Target, a thioredoxin-like fold domain-containing protein from Bacillota: MTVQLVEMKNPCQSCIIVSDLMISLFEKIKPEYPDVDFIITIIEKPEEIRKIQGLEVEIFPAVLINDEQITCGNILHRRQLKSYIDIRR

Starting antibody Fv: VH: QVHLVQSGSELKKPGASVKVSCKASGYTFTIHYIKWVRQAPGQGLEWMGWISTKSGKPAYAQGFTGRFVFSLDTSVDTAFLEISSLKTEDTGIYYCATTPNTYDSSGNALGGALAVWGRGTLVTVSS VL: QSVLTQPPSASGTPGQSVNISCSGSSSIFGRLFVYWYQQLPGTAPKLLIYRNNERLSGVPDRFSGSKSDTSASLAISGLRSEDEADYYCATPDFSLGRRLFGGGTKLTVL

The site centers on target residues I49 to I59, which run from a helix into a loop. A strand region around Q69 to C72 and the helical I87 lie at its edges. CDR-H3 lies along R50, K51 and Q53, largely through backbone hydrogen bonds. The light chain covers L55 to I59 and reaches back to R50 with CDR-L2.

Binder residues carry H: for the heavy chain or L: for the light, and target residues have no prefix. Numbering is sequential along each chain. All structures and binding effects here come from computation, and none is measured. The starting design is the first lead.

## Candidate 1

Bearing H:S55K + L:R99K, the binder is predicted to bind the target with about unchanged strength. In CDR-H2, H:S55 only grazes I87, while the longer lysine reaches R89, resting against it and hydrogen bonding to its backbone. In CDR-L3, L:R99 forms a salt bridge with E56, but lysine there finds no lasting partner. The gain and loss may cancel, or both may be minor. The lead stays.

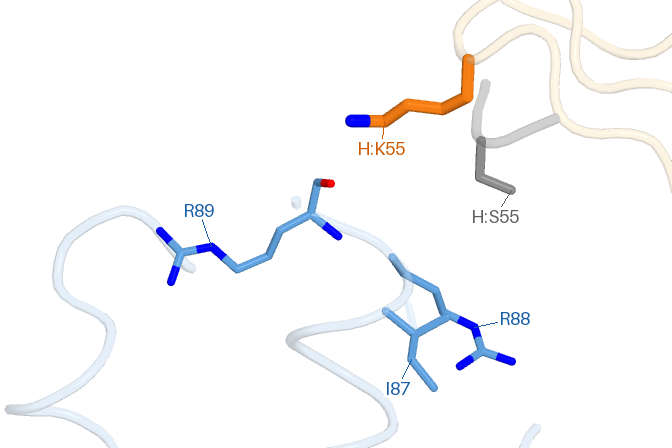
H:S55K beside target I87, R88 and R89, with the old side chain in gray, the new one in orange and target residues in blue. These views use one predicted model apiece and draw its polar contacts as dashes; some don't hold up in repeat predictions, and the text doesn't count them.

## Candidate 2

On this prediction, H:T102G would make binding little different. The CDR-H3 threonine packs against Q53, and glycine, with no side chain, hardly reaches it. Elsewhere, L:F94 loses contact with V57, Q69 and I70, while L:L96 settles against I70 and T71. The threonine's packing seems dispensable, though the CDR-L3 rearrangement could mask a cost. The swap is not kept.

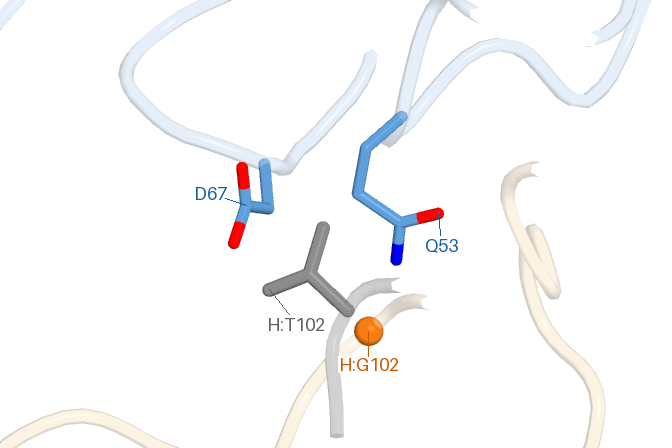
H:T102G with target Q53 and D67.

## Candidate 3

Predicted annotation for H:A109I + L:R31G: strongly affinity-reducing. In the lead, both positions hydrogen bond backbone to backbone, H:A109 with R50 and L:R31 with E58. The alanine also packs against K51 and Q53, and the CDR-L1 arginine against E58 and I59.

The variant has no reliable docked structure, so its contacts cannot be read. Isoleucine could crowd a close approach and glycine could loosen CDR-L1, but the pair does not separate these possibilities. Both swaps are dropped.

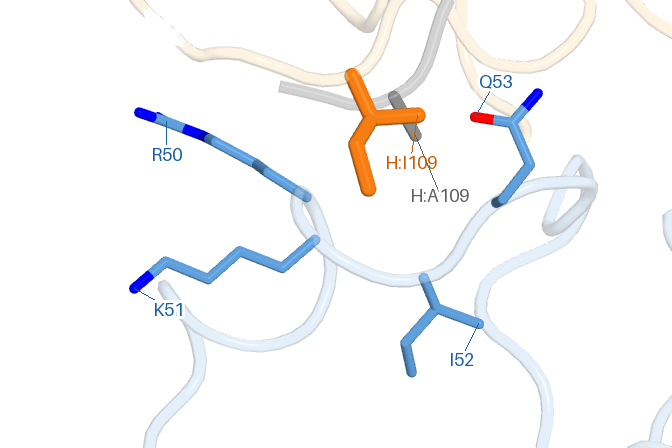
H:A109I with target R50, K51, I52 and Q53.

## Candidate 4

With H:A109P, the binder is expected to bind less strongly. Proline still packs against K51 and Q53, but the backbone bond to R50 disappears. Neighbors let go too: H:Y103 and H:G107 lose their hydrogen bonds to K51, and H:N108 leaves R50. New bonds from H:T102 to Q53 and from L:R51 to the R50 backbone apparently do not compensate.

Proline has no amide hydrogen and restricts the main chain, so the likely problem is a disturbed backbone fit. The lead keeps alanine.

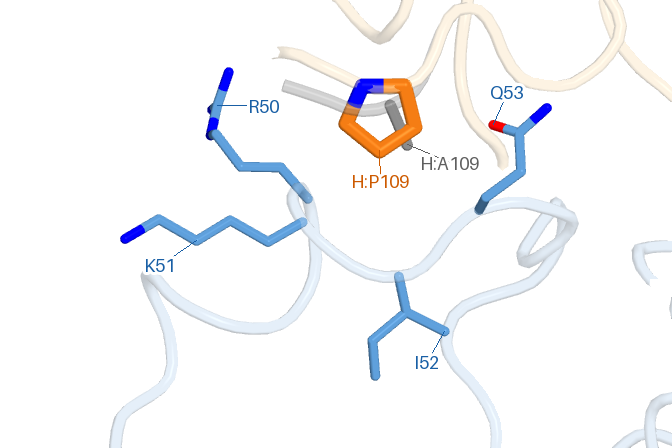
H:A109P with target R50, K51, I52 and Q53.

## Candidate 5

By this calculation, H:G111T would weaken binding. H:G111 in CDR-H3 hydrogen bonds to Q53 through its backbone, and the threonine variant cannot be placed on the target with confidence. Glycine permits close approaches and backbone angles that a branched residue resists, which may be why it suits this spot. Without a trustworthy structure, that remains a guess. Glycine stays.

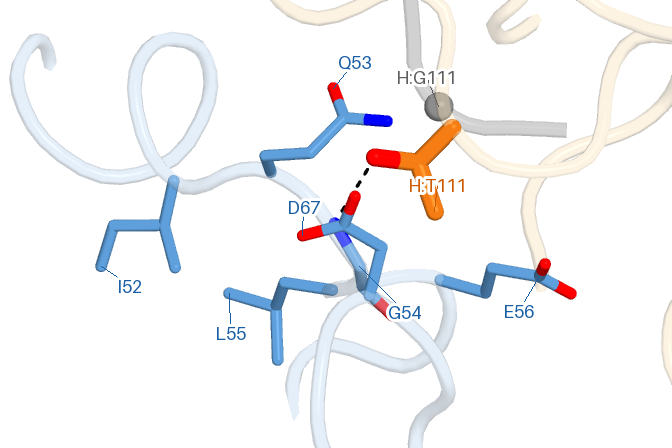
H:G111T along the target loop from I52 to E56, with D67.

## Candidate 6

Computed annotation for H:G112Q: roughly affinity-neutral. Glutamine preserves the glycine's backbone hydrogen bond to E56 and adds packing against that residue. Meanwhile, H:K57 comes off I87 and the salt bridge between L:R99 and E56 is lost. This position appears to have more room than its neighbor H:G111, but filling it brings no net gain. The current lead is unchanged.

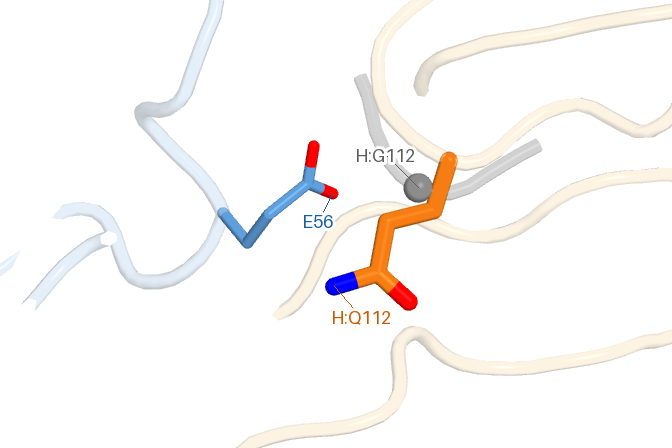
H:G112Q with target E56.

## Candidate 7

Carrying L:E54K, the binder is modelled as binding less strongly. The CDR-L2 glutamate forms a salt bridge with R50, and lysine puts a positive charge near that arginine instead. Trading attraction for repulsion is the probable cause, and a new hydrogen bond from H:S55 to the R89 backbone does not offset it. The glutamate is retained.

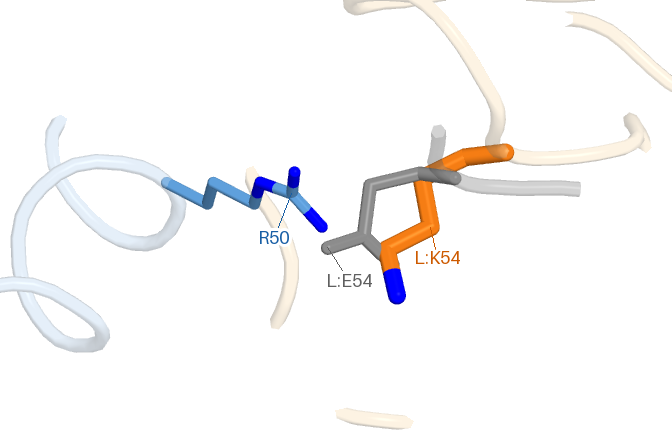
L:E54K with target R50.

## Candidate 8

On this prediction, H:N108F would leave binding about the same. The CDR-H3 asparagine packs against R50 and hydrogen bonds to K51. Phenylalanine keeps only the packing, and the backbone bond from H:G107 to K51 also goes. An aromatic ring can lie favorably along arginine, which may make up for the polar losses. The lead stays.

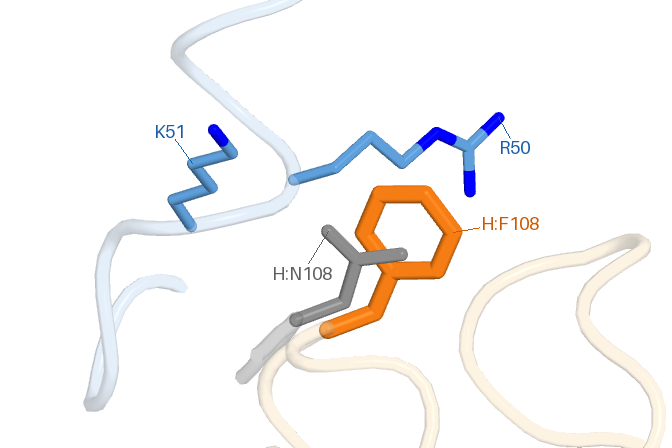
H:N108F with target R50 and K51.

## Candidate 9

Predicted annotation for L:L32T + L:N53D: strongly affinity-enhancing. In CDR-L1, threonine packs against V57 just as leucine does. In CDR-L2, L:N53 has no persistent contact, whereas aspartate forms a salt bridge with R50 alongside that of L:E54. The bridge from L:R99 to E56 is lost, evidently without preventing the gain.

Added negative charge at R50 is an appealing explanation and agrees with the L:E54K result. Still, the swaps arrive together, so neither can be given the credit. Both are carried forward, and this becomes the current lead.

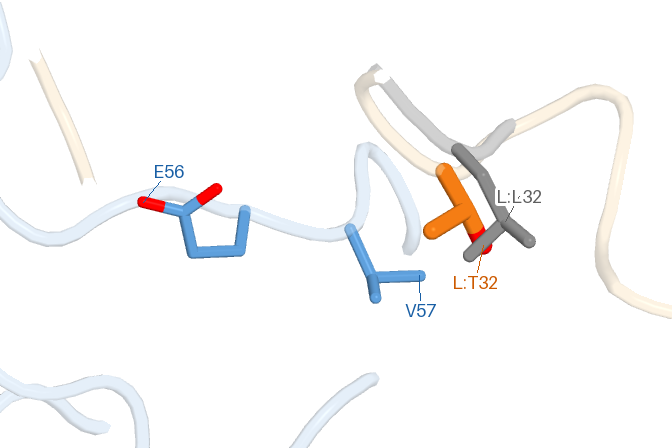
L:L32T with target E56 and V57.

## Candidate 10

Bearing H:A109V + L:T32N, the binder is predicted to bind far less strongly. Valine packs against K51 and Q53 but lacks the alanine's backbone bond to R50. Asparagine only brushes E56 and V57, giving up the threonine's packing on V57. H:Y103 and H:G107 lose their bonds to K51, and H:T102 leaves Q53, although H:N101 gains a bond to D67 and L:R51 engages R50.

The CDR-H3 losses resemble those with proline, suggesting that H:A109 fits a space that larger residues disturb. The more polar asparagine may also cost something beside V57. Neither swap is kept.

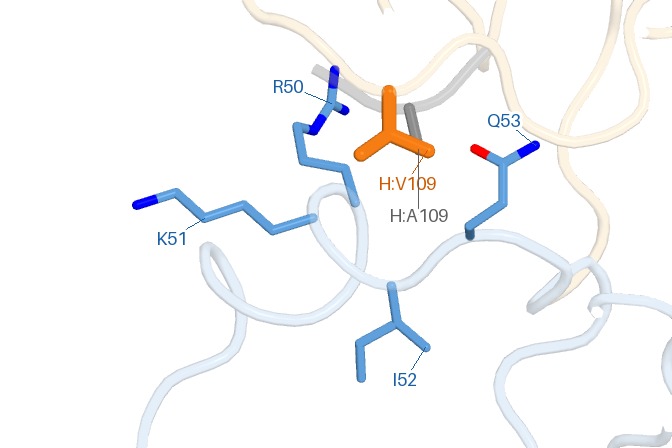
H:A109V with target R50, K51, I52 and Q53.

## Candidate 11

In the model, H:Y33M + L:P92R would make binding weaker. In CDR-H1, tyrosine and methionine alike scarcely touch E68. In CDR-L3, arginine keeps the proline's packing on E56 and adds salt bridges with E56 and E68, plus a hydrogen bond to the Q69 backbone. Other gains include the return of the L:R99 bridge, while H:G112 loses its backbone bond to E56.

The richer contacts do not account for the decline. Burying a large charged group may be costly, or the loss of the tyrosine may be responsible. The current lead stands.

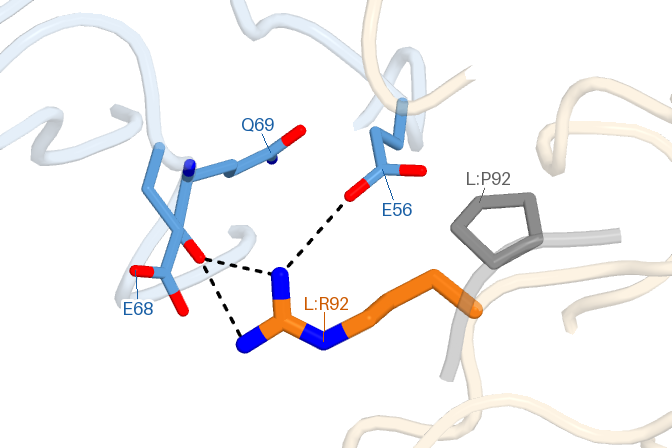
L:P92R with target E56, E68 and Q69.

## Candidate 12

Computed annotation for H:Y33L + H:G111D: strongly affinity-reducing. In the lead, H:Y33 is at the fringe of E68 and H:G111 bonds to Q53 through its backbone. The variant yields no dependable pose, as with H:G111T. That fits a need for glycine at H:111, though the leucine may contribute. Both swaps are dropped.

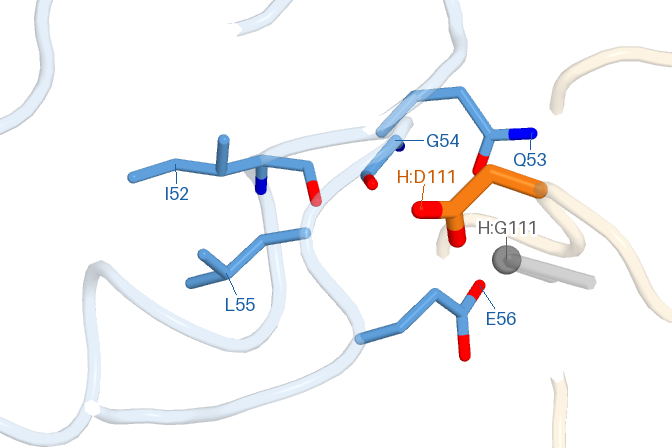
H:G111D laid onto the earlier design's pose, beside target I52 to E56.

## Candidate 13

With L:P92A, the binder is expected to bind more strongly. Alanine packs against E56 as proline does, and the visible changes are in CDR-H3. H:Y103 gains packing on Q53 and H:S106 a backbone hydrogen bond to K51, while H:Y103 and H:G107 give up their bonds to K51.

A small, less constrained residue may let the loops settle better around the target, but the local contact does not show this. The swap joins the current lead.

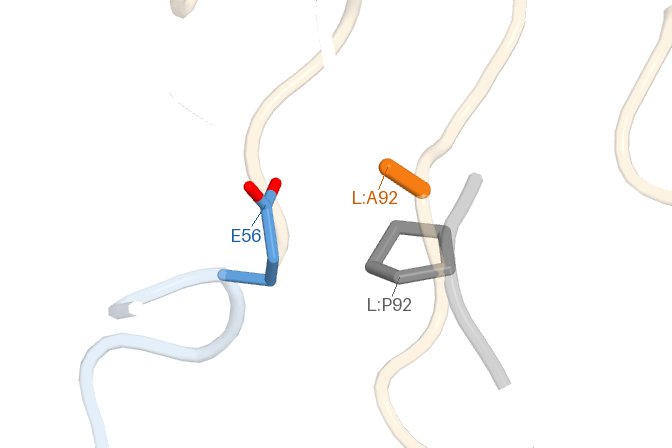
L:P92A with target E56.

## Candidate 14

On this prediction, H:L110I + L:T32L would weaken binding. In this lead, H:L110 only skims Q53, and L:T32 only skims E56 and V57. Isoleucine makes a backbone hydrogen bond to Q53, and the restored leucine packs against V57, but L:I28 loses its own contact with V57.

Leucine may displace that neighbor, or the branched isoleucine may strain CDR-H3. The result is compatible with a benefit from L:T32 without isolating it. The lead stays.

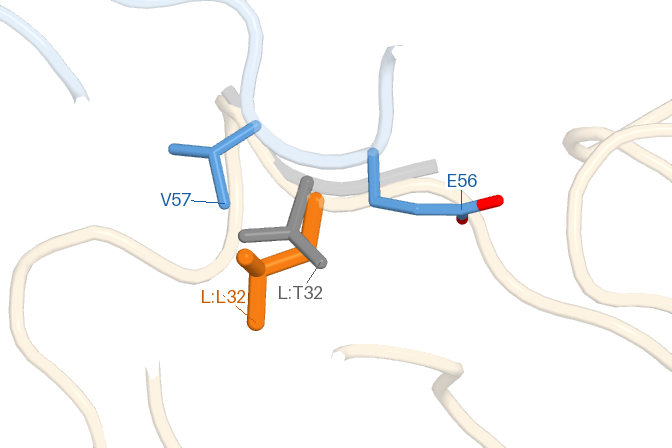
L:T32L with target E56 and V57.

## Candidate 15

Predicted annotation for H:Y33I: affinity-reducing. Neither residue holds a stable contact with the target. CDR-H3 nevertheless shifts: H:Y103 leaves Q53, H:S106 loses its bond to K51, and H:Y103 and H:G107 bond to K51 again.

Direct contacts do not explain the loss, so the tyrosine may act by supporting neighboring loops. Such a role could also contribute to the declines in the pairs containing H:Y33M and H:Y33L. Tyrosine is retained.

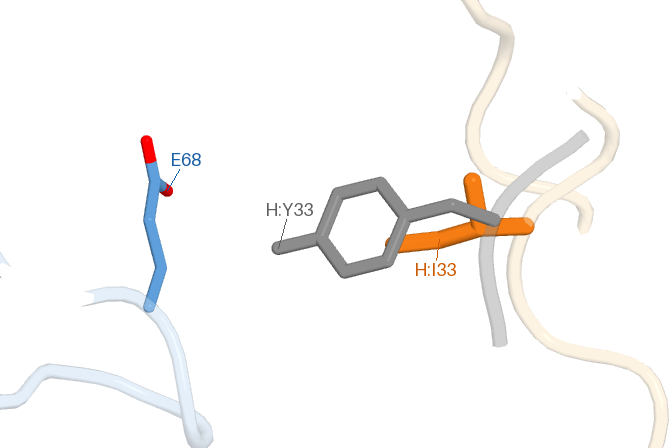
H:Y33I with target E68.

## Final design

The best design overall is candidate 13, which carries L:L32T + L:N53D + L:P92A. It is predicted to bind much more strongly than the start, with a confidently modelled interface.

Final sequence: VH: QVHLVQSGSELKKPGASVKVSCKASGYTFTIHYIKWVRQAPGQGLEWMGWISTKSGKPAYAQGFTGRFVFSLDTSVDTAFLEISSLKTEDTGIYYCATTPNTYDSSGNALGGALAVWGRGTLVTVSS VL: QSVLTQPPSASGTPGQSVNISCSGSSSIFGRTFVYWYQQLPGTAPKLLIYRNDERLSGVPDRFSGSKSDTSASLAISGLRSEDEADYYCATADFSLGRRLFGGGTKLTVL

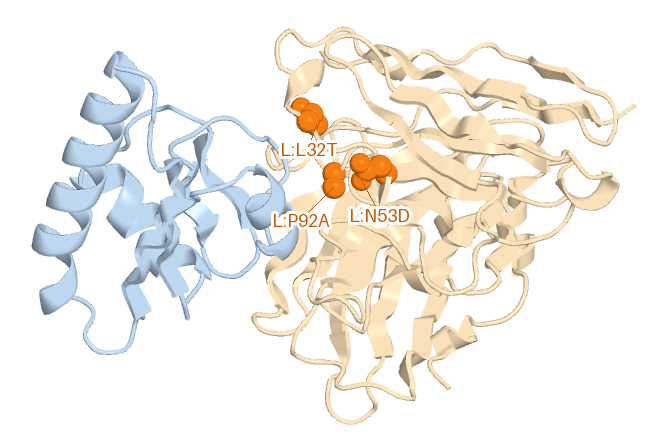
The whole final complex, with the target in pale blue, the binder in pale orange and the side chains that differ from the start as orange spheres.

## What this target wants

The predictions favor acidic side chains facing R50, supplied by L:D53 and L:E54, while L:R51 hydrogen bonds to the backbone of I49, I52 and L55. They also favor a close main-chain fit from CDR-H3, with alanine at H:109 against R50 and glycine at H:111 against Q53. H:T102, H:N108 and H:G112 each tolerate the swap tried, without gain.

Along the target loop, L:R31 and L:F33 pair their backbones with E58 and E56, and L:Y35 hydrogen bonds to E56. Nonpolar packing comes from L:I28 on V57 and I59, and from L:F94 on V57 and the nearby strand. These positions are not tested singly. Small alanine is favored at L:92, and threonine at L:32 is supported only by paired swaps. H:Y33 appears worth keeping despite its lack of direct contact.

The predictions argue against positive charge at L:54, proline or branched residues at H:109, a side chain at H:111 and aliphatic replacements for H:Y33. Extra salt bridges to E56 show no clear benefit, and an added contact is a poor reason to keep a swap that unsettles the backbone fit.